Biochemist: The target is AlpA, a putative DNA-binding transcriptional regulator from Actinomycetes.

Target sequence: MSSTATHTDDDLMTVPDVLHVLRPLSKRTFYRWRETGKAPICIRLPNGELRIHRSDFKEWLDSHREQVAA

Starting antibody Fv: VH: QVQLQQPGAELVKPGASVKLSCKASGYTFTYSRMHWVKQRPGRGLEWIGRILPYYGVIKYNEKFKSKATLTVDKPSSTAYMQLSSLTSEDSAVYYCARQEYTLYGSRIYWGQGTTLTVSS VL: QAVVTQESALTTSPGETVTLTCRSSTGAVANGRYANWVQEKPDHLFTGLIGGKNNRIPGVPARFSGSLIGDKAALTITGAQTEDEAIYFCALPQGVLLVFGGGTKLTVL

The predicted pose of the binder on its target:
């Protein structure tokens, strides 16, 4: 019963989850964005894997919203 | 140790503006959301808005959009809230609060509040 | 516009277990949208307690735990102590907003 989940702001995304949403996007490009401060905020696990809170990802997307002059 | 240092009190006149400060320490300032919350007796807690310095994203409660302006100074790890056109309705205790996102969800650390008195 | 509802007051005794609840008018509190609980003691002393599922702030005693009970978020104090007498607020997310409950005054006699 607890395994029936909906995506919420507290859900954790993996790097593959982020790449899938942003497809086509290479893993190398994502890590380059991290090195240059352009990627979403990540949480690093002890094994080196990354997690991204869905709310951080959504806000990151919003920060890149293009302003269209009318 | 996470610390959010706020001045204890501010006394200002109606019609003026004030800029309340919240100096943060004990964590990576730019990675956490900083919230501002208003407390008046009998009125409970009202969320004013929050800023996430890393992305430069600010979100406001619509009730406070014309009253409050949130900014940060990243080098000093200090968050600010400017309140404009002060009236007696703005007299309250104002808290800054850090929202930390962990693997297990978020947690909120609170400053001790600034008591703002708007009096003629 | 969400309304977050808490008991206005509860009374317990030292050693007893007490549960405070937090409900949103816009729907059930669900997995991944747990309440953030804060304790207010005299002189506006705010101390964060719990967020996430049962994610205690470092230094918060283990007698404090968070959970879901039905459609509500819950804060349980197992073995209440006299120093637990305080006002307890919950905050629930609504999109990008935080919505606070009215607070529960807990009396420990």
């Amino acid at each position: 019963m607890s395994s029936t989940a909906t995506h919420t702001d507290d859900d954790l995304m993996t790097v593959p989850d982020v790449l899938h949403v942003l497809r086509p996007l290479s893993k190398r490009t994502f890590y380059r964005w991290r090195e240059t401060g352009k990627a979403p905020i990540c949480i690093r696990l002890p094994n080196g894997e990354l997690r991204i809170h869905r709310s951080d990802f959504k806000e990151w997307l919003d920060s890149h919203r293009e302003q269209v002059a009318a | 140790q996470v610390q959010l240092q706020q001045p204890g009190a501010e006394l200002v006149k109606p019609g003026a503006s004030v800029k309340l400060s919240c100096k943060a320490s004990g964590y990576t300032f730019t990675y956490s959301r900083m919230h501002w919350v208003k407390q008046r007796p009998g009125r409970g807690l009202e969320w004013i808005g929050r800023i996430l310095p890393y992305y430069g994203v600010i979100k406001y409660n619509e009730k406070f959009k014309s009253k409050a302006t949130l900014t940060v100074d990243k080098p000093s790890s200090t968050a600010y809230m400017q309140l404009s056109s002060l009236t007696s309705e703005d007299s309250a205790v104002y808290y800054c609060a850090r929202q930390e996102y962990t693997l297990y969800g978020s947690r909120i650390y609170w400053g001790q509040g600034t008591t703002l008195t708007v009096s003629s | 516009q969400a309304v977050v509802t808490q008991e206005s007051a509860l009374t317990t005794s030292p050693g007893e277990t007490v549960t405070l609840t937090c409900r949103s008018s816009t729907g059930a509190v669900a997995n991944g949208r747990y309440a953030n609980w804060v304790q207010e003691k005299p002189d506006h002393l705010f101390t964060g307690l719990i967020g996430g599922k049962n994610n205690r702030i470092p230094g918060v005693p283990a007698r404090f735990s968070g959970s879901l009970i039905g459609d509500k978020a819950a804060l349980t104090i197992t073995g209440a102590q006299t120093e637990d007498e305080a006002i307890y607020f919950c905050a629930l997310p609504q999109g990008v907003l935080l919505v606070f409950g009215g607070g529960t005054k807990l009396t420990v006699l």

What is the site like?

Structural biologist: It spans helix, strand and loop, mixing acidic side chains with hydrophobic ones. Numbering runs sequentially along each chain. All structures and outcomes here are computed, with binding predicted from a modelled interface rather than measured.

Biochemist: With the starting design as the reference, what does heavy-chain R33→Y/L52→M do?

Structural biologist: R33 forms salt bridges with target D56 and E59, while L52 grazes both and I41. The variant comes out behind in the prediction. The model cannot place it reliably, plausibly because tyrosine lacks the charge to pair with those acids.

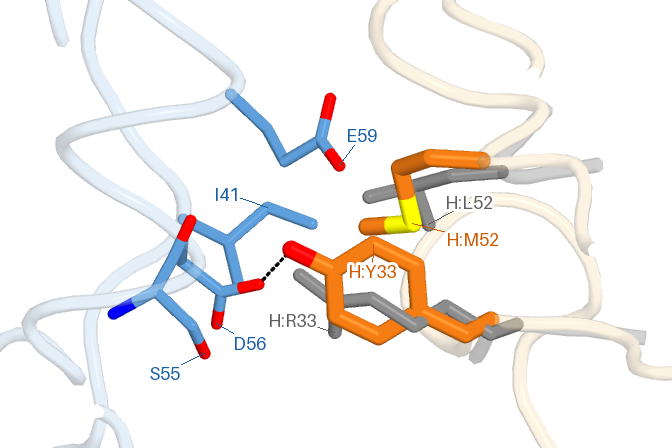
Heavy-chain R33→Y/L52→M near target I41, D56 and E59, with old side chains gray, new ones orange and target residues blue. Each close-up shows one of several predicted models, with close polar atoms joined by dashes; a bond that most other predictions lack is treated as absent in the text.

Biochemist: What about heavy-chain Y101→R/L103→I?

Structural biologist: Y101 rests against target H53 and S55, and L103 against I43, L45 and R51. The calculation favors this pair, which becomes the reference. R101 keeps the H53 contact, hydrogen-bonds to S55 and forms salt bridges with D10 and D56. I103 meets L12, I43 and L45. Complementing the acids while preserving hydrophobic contact probably helps, though neither mutation is tested alone.

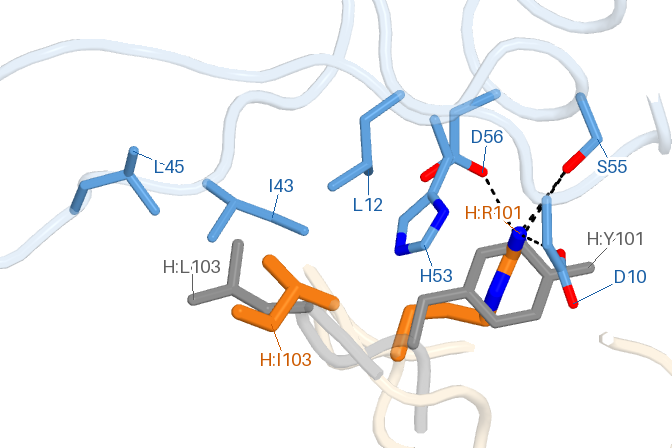
Heavy-chain Y101→R/L103→I among target D10, L12, I43, L45, H53 and D56.

Biochemist: And heavy-chain R101→F/I103→D?

Structural biologist: These replace the residues just installed, one pairing with target acids and one touching hydrophobic side chains. The result falls far behind in the prediction, with no dependable pose. Phenylalanine cannot form salt bridges, and aspartate is probably costly to bury beside leucine and isoleucine.

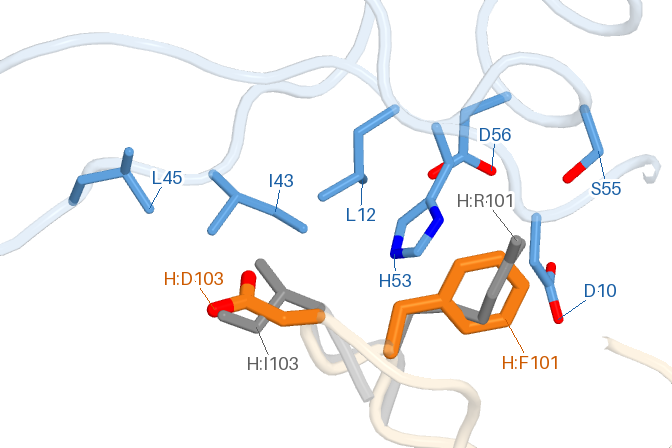
Heavy-chain R101→F/I103→D laid onto the earlier design's pose, near target D10, L12, I43, L45 and D56.

Biochemist: How does heavy-chain R50→Y/Q99→E fare?

Structural biologist: R50 has a salt bridge to target E59, and Q99 has no lasting contact. This trial comes out ahead in the prediction and is the new reference. Y50 lies against E59 and hydrogen-bonds to it, so a neutral partner appears sufficient there. E99 makes no consistent contact either, leaving its share unexplained.

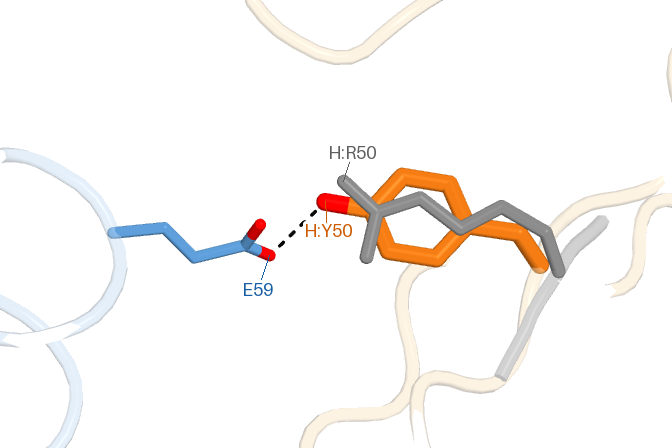
Heavy-chain R50→Y beside target E59.

Biochemist: What happens with heavy-chain Y50→D/Y54→S?

Structural biologist: Y50 bonds to target E59, while Y54 touches G37 and I41 and hydrogen-bonds to the backbone of G37 and A39. The calculation strongly disfavors the pair. D50 loses contact, S54 keeps only I41, and the pose shifts, breaking the salt bridge from heavy-chain R33 to target D56. Placing an acid near E59 may contribute.

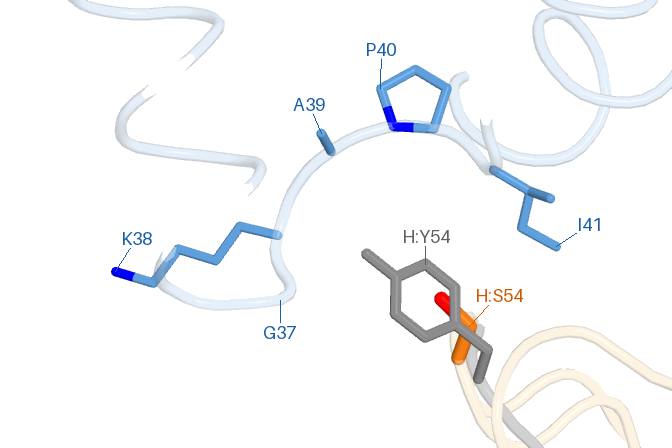
Heavy-chain Y54→S beside target G37, A39 and I41.

Biochemist: And heavy-chain Y31→N/Y54→G?

Structural biologist: Y31 only brushes target I41, whereas Y54 has those contacts with G37, A39 and I41. The variant is favored by the calculation and takes over as the reference. N31 sits against I41 and hydrogen-bonds to the C42 backbone, while G54 hardly reaches G37.

The pose shifts too. Heavy-chain T30 gains contact with target G37, heavy-chain R33 with I41, and heavy-chain Y55 trades P40 and I41 for K38. Removing two bulky rings may let the loops settle differently.

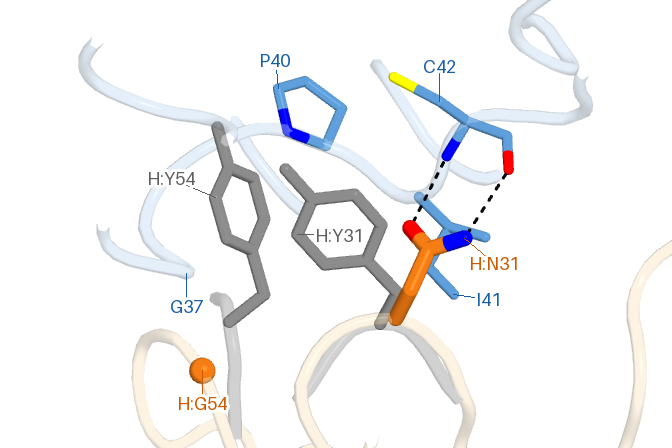
Heavy-chain Y31→N/Y54→G near target G37, I41 and C42, with the old binder laid onto the new pose.

Biochemist: What about heavy-chain N31→D with light-chain N54→G?

Structural biologist: N31 engages target I41 and the C42 backbone, while light-chain N54 has no regular partner. In the prediction, this comes out behind. D31 barely reaches I41 and loses the hydrogen bond, and light-chain G54 gains nothing. Aspartate lacks asparagine's side-chain hydrogen-bond donor, which may matter.

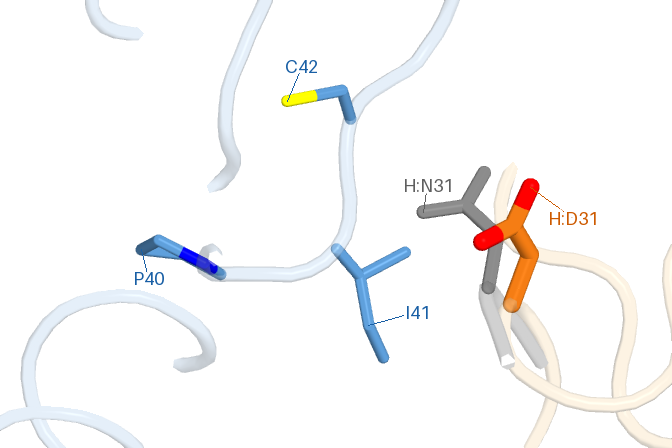
Heavy-chain N31→D beside target P40, I41 and C42.

Biochemist: How about heavy-chain R33→M/R101→H?

Structural biologist: R33 pairs with target D56 and E59 and touches I41. R101 pairs with D10 and D56, bonds to S55, and lies against I41, I43 and H53. The variant is heavily disfavored by the calculation, and its placement is uncertain. Methionine is neutral and histidine mostly so, which probably leaves the acids without charged partners.

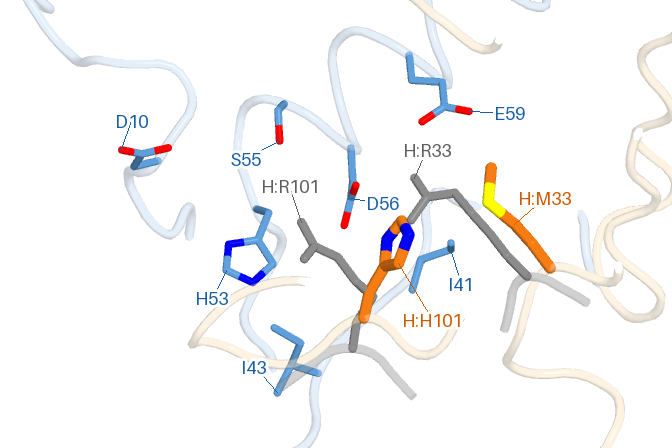
Heavy-chain R33→M/R101→H near target D10, D56 and E59.

Biochemist: What does heavy-chain Y50→E/I103→M give?

Structural biologist: In the reference, Y50 hydrogen-bonds to target E59 and I103 contacts L12. The pair lands far behind in the prediction. M103 touches L45 instead, and E50 puts a negative charge close to E59. Repulsion is a likely cost, even though heavy-chain K59 gains a salt bridge to that target acid.

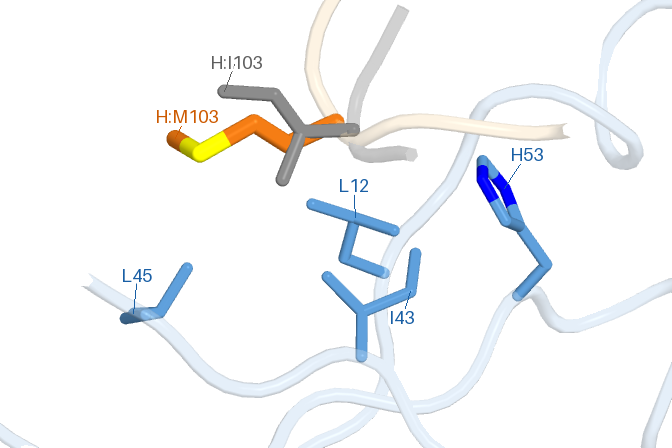
Heavy-chain I103→M among target L12, I43, L45 and H53.

Biochemist: And heavy-chain L52→M/T102→K?

Structural biologist: L52 leans on target I41, and the T102 backbone hydrogen-bonds to H53. The calculation disfavors this by a wide margin. Both contacts survive, but heavy-chain T30 loses target G37, and heavy-chain N31 loses I41 and C42. The longer side chains may disturb the fit, though their own contacts do not show how.

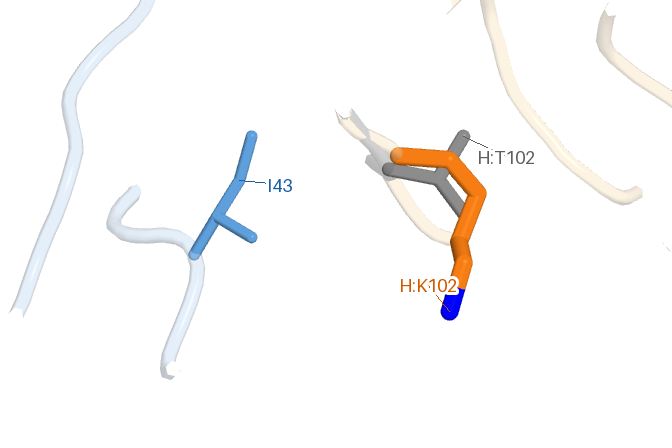
Heavy-chain T102→K near target I43.

Biochemist: What about heavy-chain N31→I/L52→V?

Structural biologist: Both original residues touch target I41, and N31 also bonds to the C42 backbone. This comes out well behind in the prediction. I31 only skims I41, and V52 only skims E59. Isoleucine's side chain cannot hydrogen-bond, and valine may be too short to reach I41.

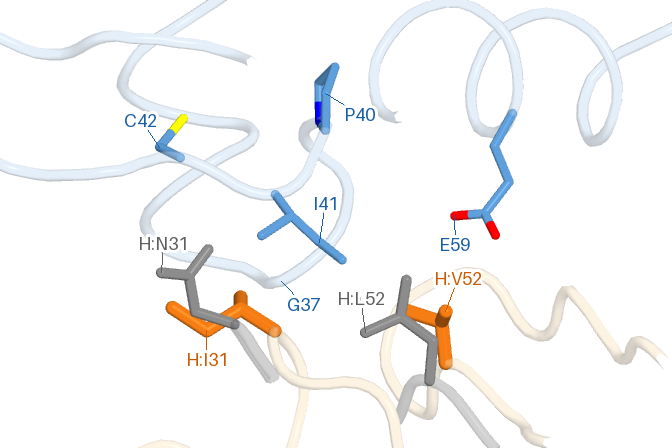
Heavy-chain N31→I/L52→V near target I41, C42 and E59.

Biochemist: How does heavy-chain R33→V/R101→H do?

Structural biologist: Between them, the arginines pair with target D10, D56 and E59. The variant is strongly disfavored by the calculation, and no trustworthy pose emerges. Lost charge pairing is again the likely cause, with the two positions' shares unresolved.

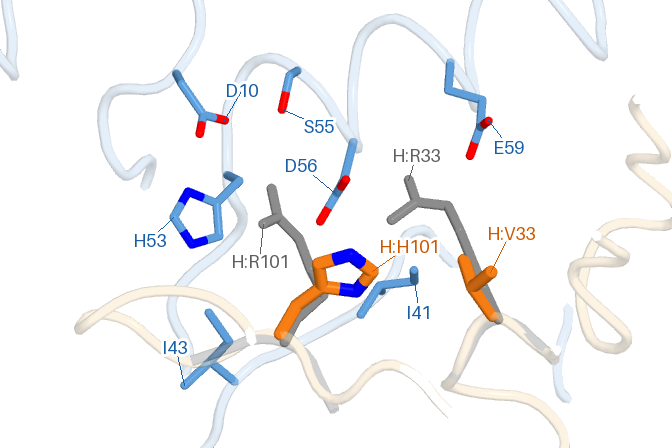
Heavy-chain R33→V/R101→H laid onto the earlier design's pose, near target D10, D56 and E59.

Biochemist: And heavy-chain Y55→D with light-chain K53→R?

Structural biologist: Y55 nestles among target K38, A39, W60, S63 and H64, while light-chain K53 has no persistent contact. The prediction puts this far behind. D55 makes just a backbone-to-backbone hydrogen bond with G37, and light-chain R53 finds no partner. A small acid probably cannot replace the ring's broad contact surface.

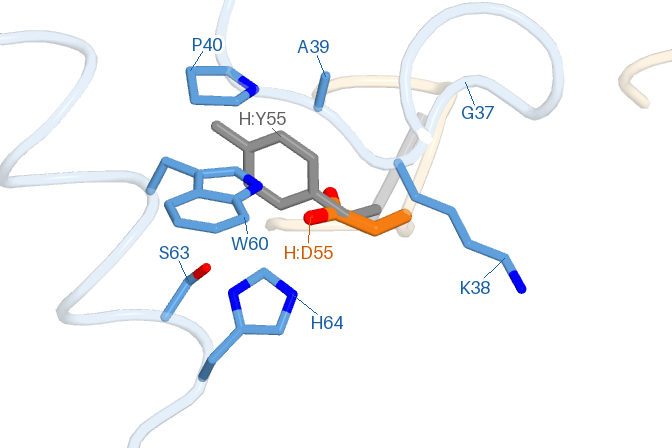
Heavy-chain Y55→D near target G37, K38, A39, W60, S63 and H64.

Biochemist: What happens with heavy-chain N31→L/R101→K?

Structural biologist: N31 holds target I41 and C42, and R101 has polar links to D10, S55 and D56. The calculation weighs heavily against the pair. K101 keeps the D56 salt bridge and most packing but loses D10 and S55, suggesting that arginine's branched tip offers more than charge. L31 also loses the C42 bond and scarcely meets I41, so either mutation could be responsible.

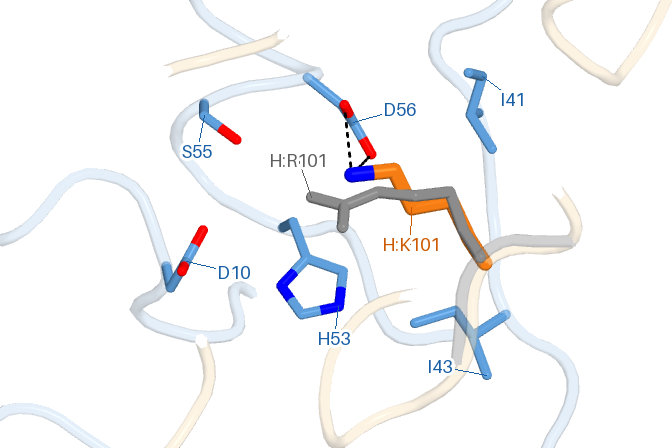
Heavy-chain R101→K among target D10, H53, S55 and D56.

Biochemist: What about heavy-chain Y50→I/T102→H?

Structural biologist: Y50 hydrogen-bonds to target E59, and T102 uses its backbone to reach H53. This trial is far behind in the prediction. H102 keeps the backbone bond, but I50 makes no stable contact, and heavy-chain R33 loses its salt bridge to target E59. Tyrosine may help organize the contacts around that acid.

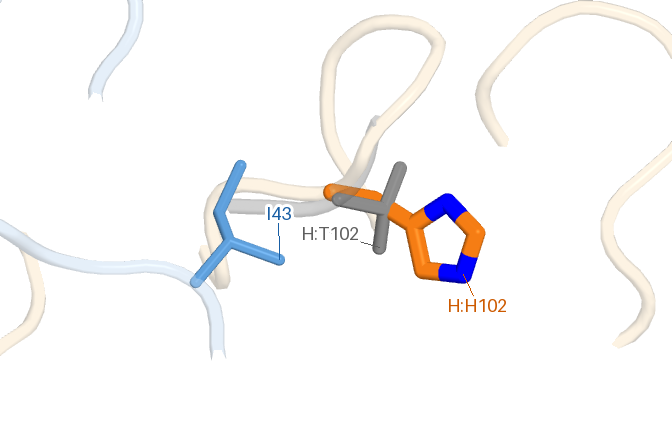
Heavy-chain T102→H near target I43.

Biochemist: And heavy-chain R101→F with light-chain G95→S?

Structural biologist: R101 links target D10, S55 and D56, while light-chain G95 has no sustained contact. The variant is sharply disfavored by the calculation and cannot be placed with confidence. Phenylalanine can make none of those side-chain polar links, although an indirect effect of the serine remains possible.

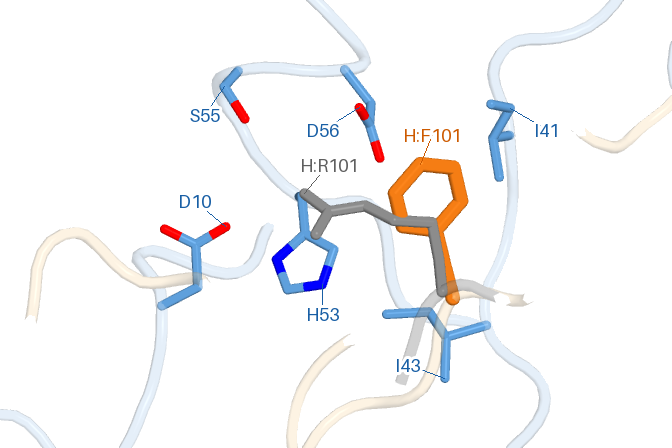
Heavy-chain R101→F near target D10, H53, S55 and D56.

Biochemist: How does heavy-chain N31→D/L52→N fare?

Structural biologist: N31 and L52 both lie against target I41, with N31 bonded to C42 as well. The pair comes out a long way behind in the prediction. D31 hardly touches I41, and N52 hydrogen-bonds to E59 instead. That bond apparently cannot make up for the contacts lost around I41.

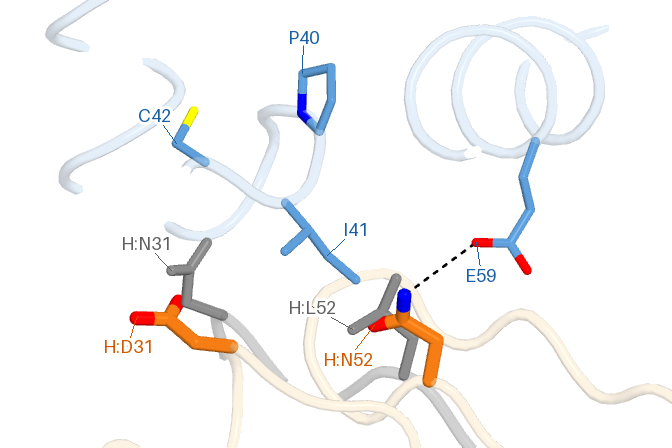
Heavy-chain N31→D/L52→N near target I41, C42 and E59.

Biochemist: What about heavy-chain N31→D/G105→Y?

Structural biologist: N31 contacts target I41 and C42, and G105 just grazes H53. The calculation strongly disfavors this and gives no reliable pose. Other D31 variants retain one, so a bulky ring may crowd or reshape the loop at heavy-chain 105.

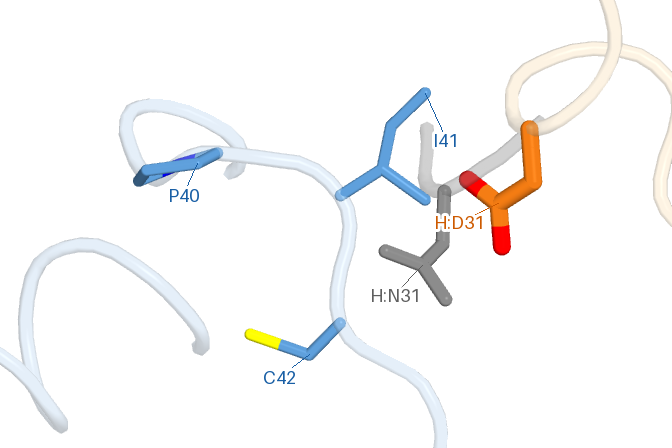
Heavy-chain N31→D near target P40, I41 and C42.

Biochemist: Which design is best overall?

Structural biologist: The one carrying heavy-chain Y31→N/R50→Y/Y54→G/Q99→E/Y101→R/L103→I. It comes out far ahead of the start in the prediction, with a confidently modelled interface.

Final design: VH: QVQLQQPGAELVKPGASVKLSCKASGYTFTNSRMHWVKQRPGRGLEWIGYILPGYGVIKYNEKFKSKATLTVDKPSSTAYMQLSSLTSEDSAVYYCAREERTIYGSRIYWGQGTTLTVSS VL: QAVVTQESALTTSPGETVTLTCRSSTGAVANGRYANWVQEKPDHLFTGLIGGKNNRIPGVPARFSGSLIGDKAALTITGAQTEDEAIYFCALPQGVLLVFGGGTKLTVL

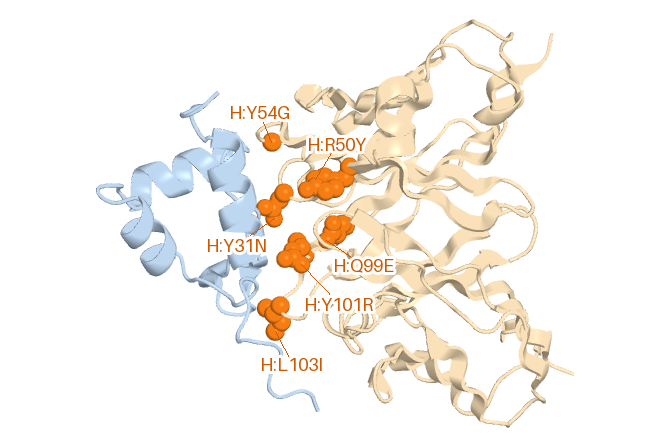
The whole final complex, with the target pale blue, the binder pale orange and side chains that differ from the start as orange spheres.

Biochemist: So what does this target want from a binder?

Structural biologist: The heavy chain carries the modelled interface. The predictions favor arginines at its positions 33 and 101 for target D10, D56 and E59, and tyrosine at 50 to hydrogen-bond with E59. They favor heavy-chain N31, paired with G54, for reaching target I41 and the C42 backbone. Hydrophobic contact comes from heavy-chain L52 on target I41, I103 on target L12, and the ring of Y55 beside target W60.

They disfavor removing those arginines, adding acids at heavy-chain 31, 50, 55 or 103, and enlarging heavy-chain T102 or G105. Since every trial pairs two mutations, each single-position preference remains an inference.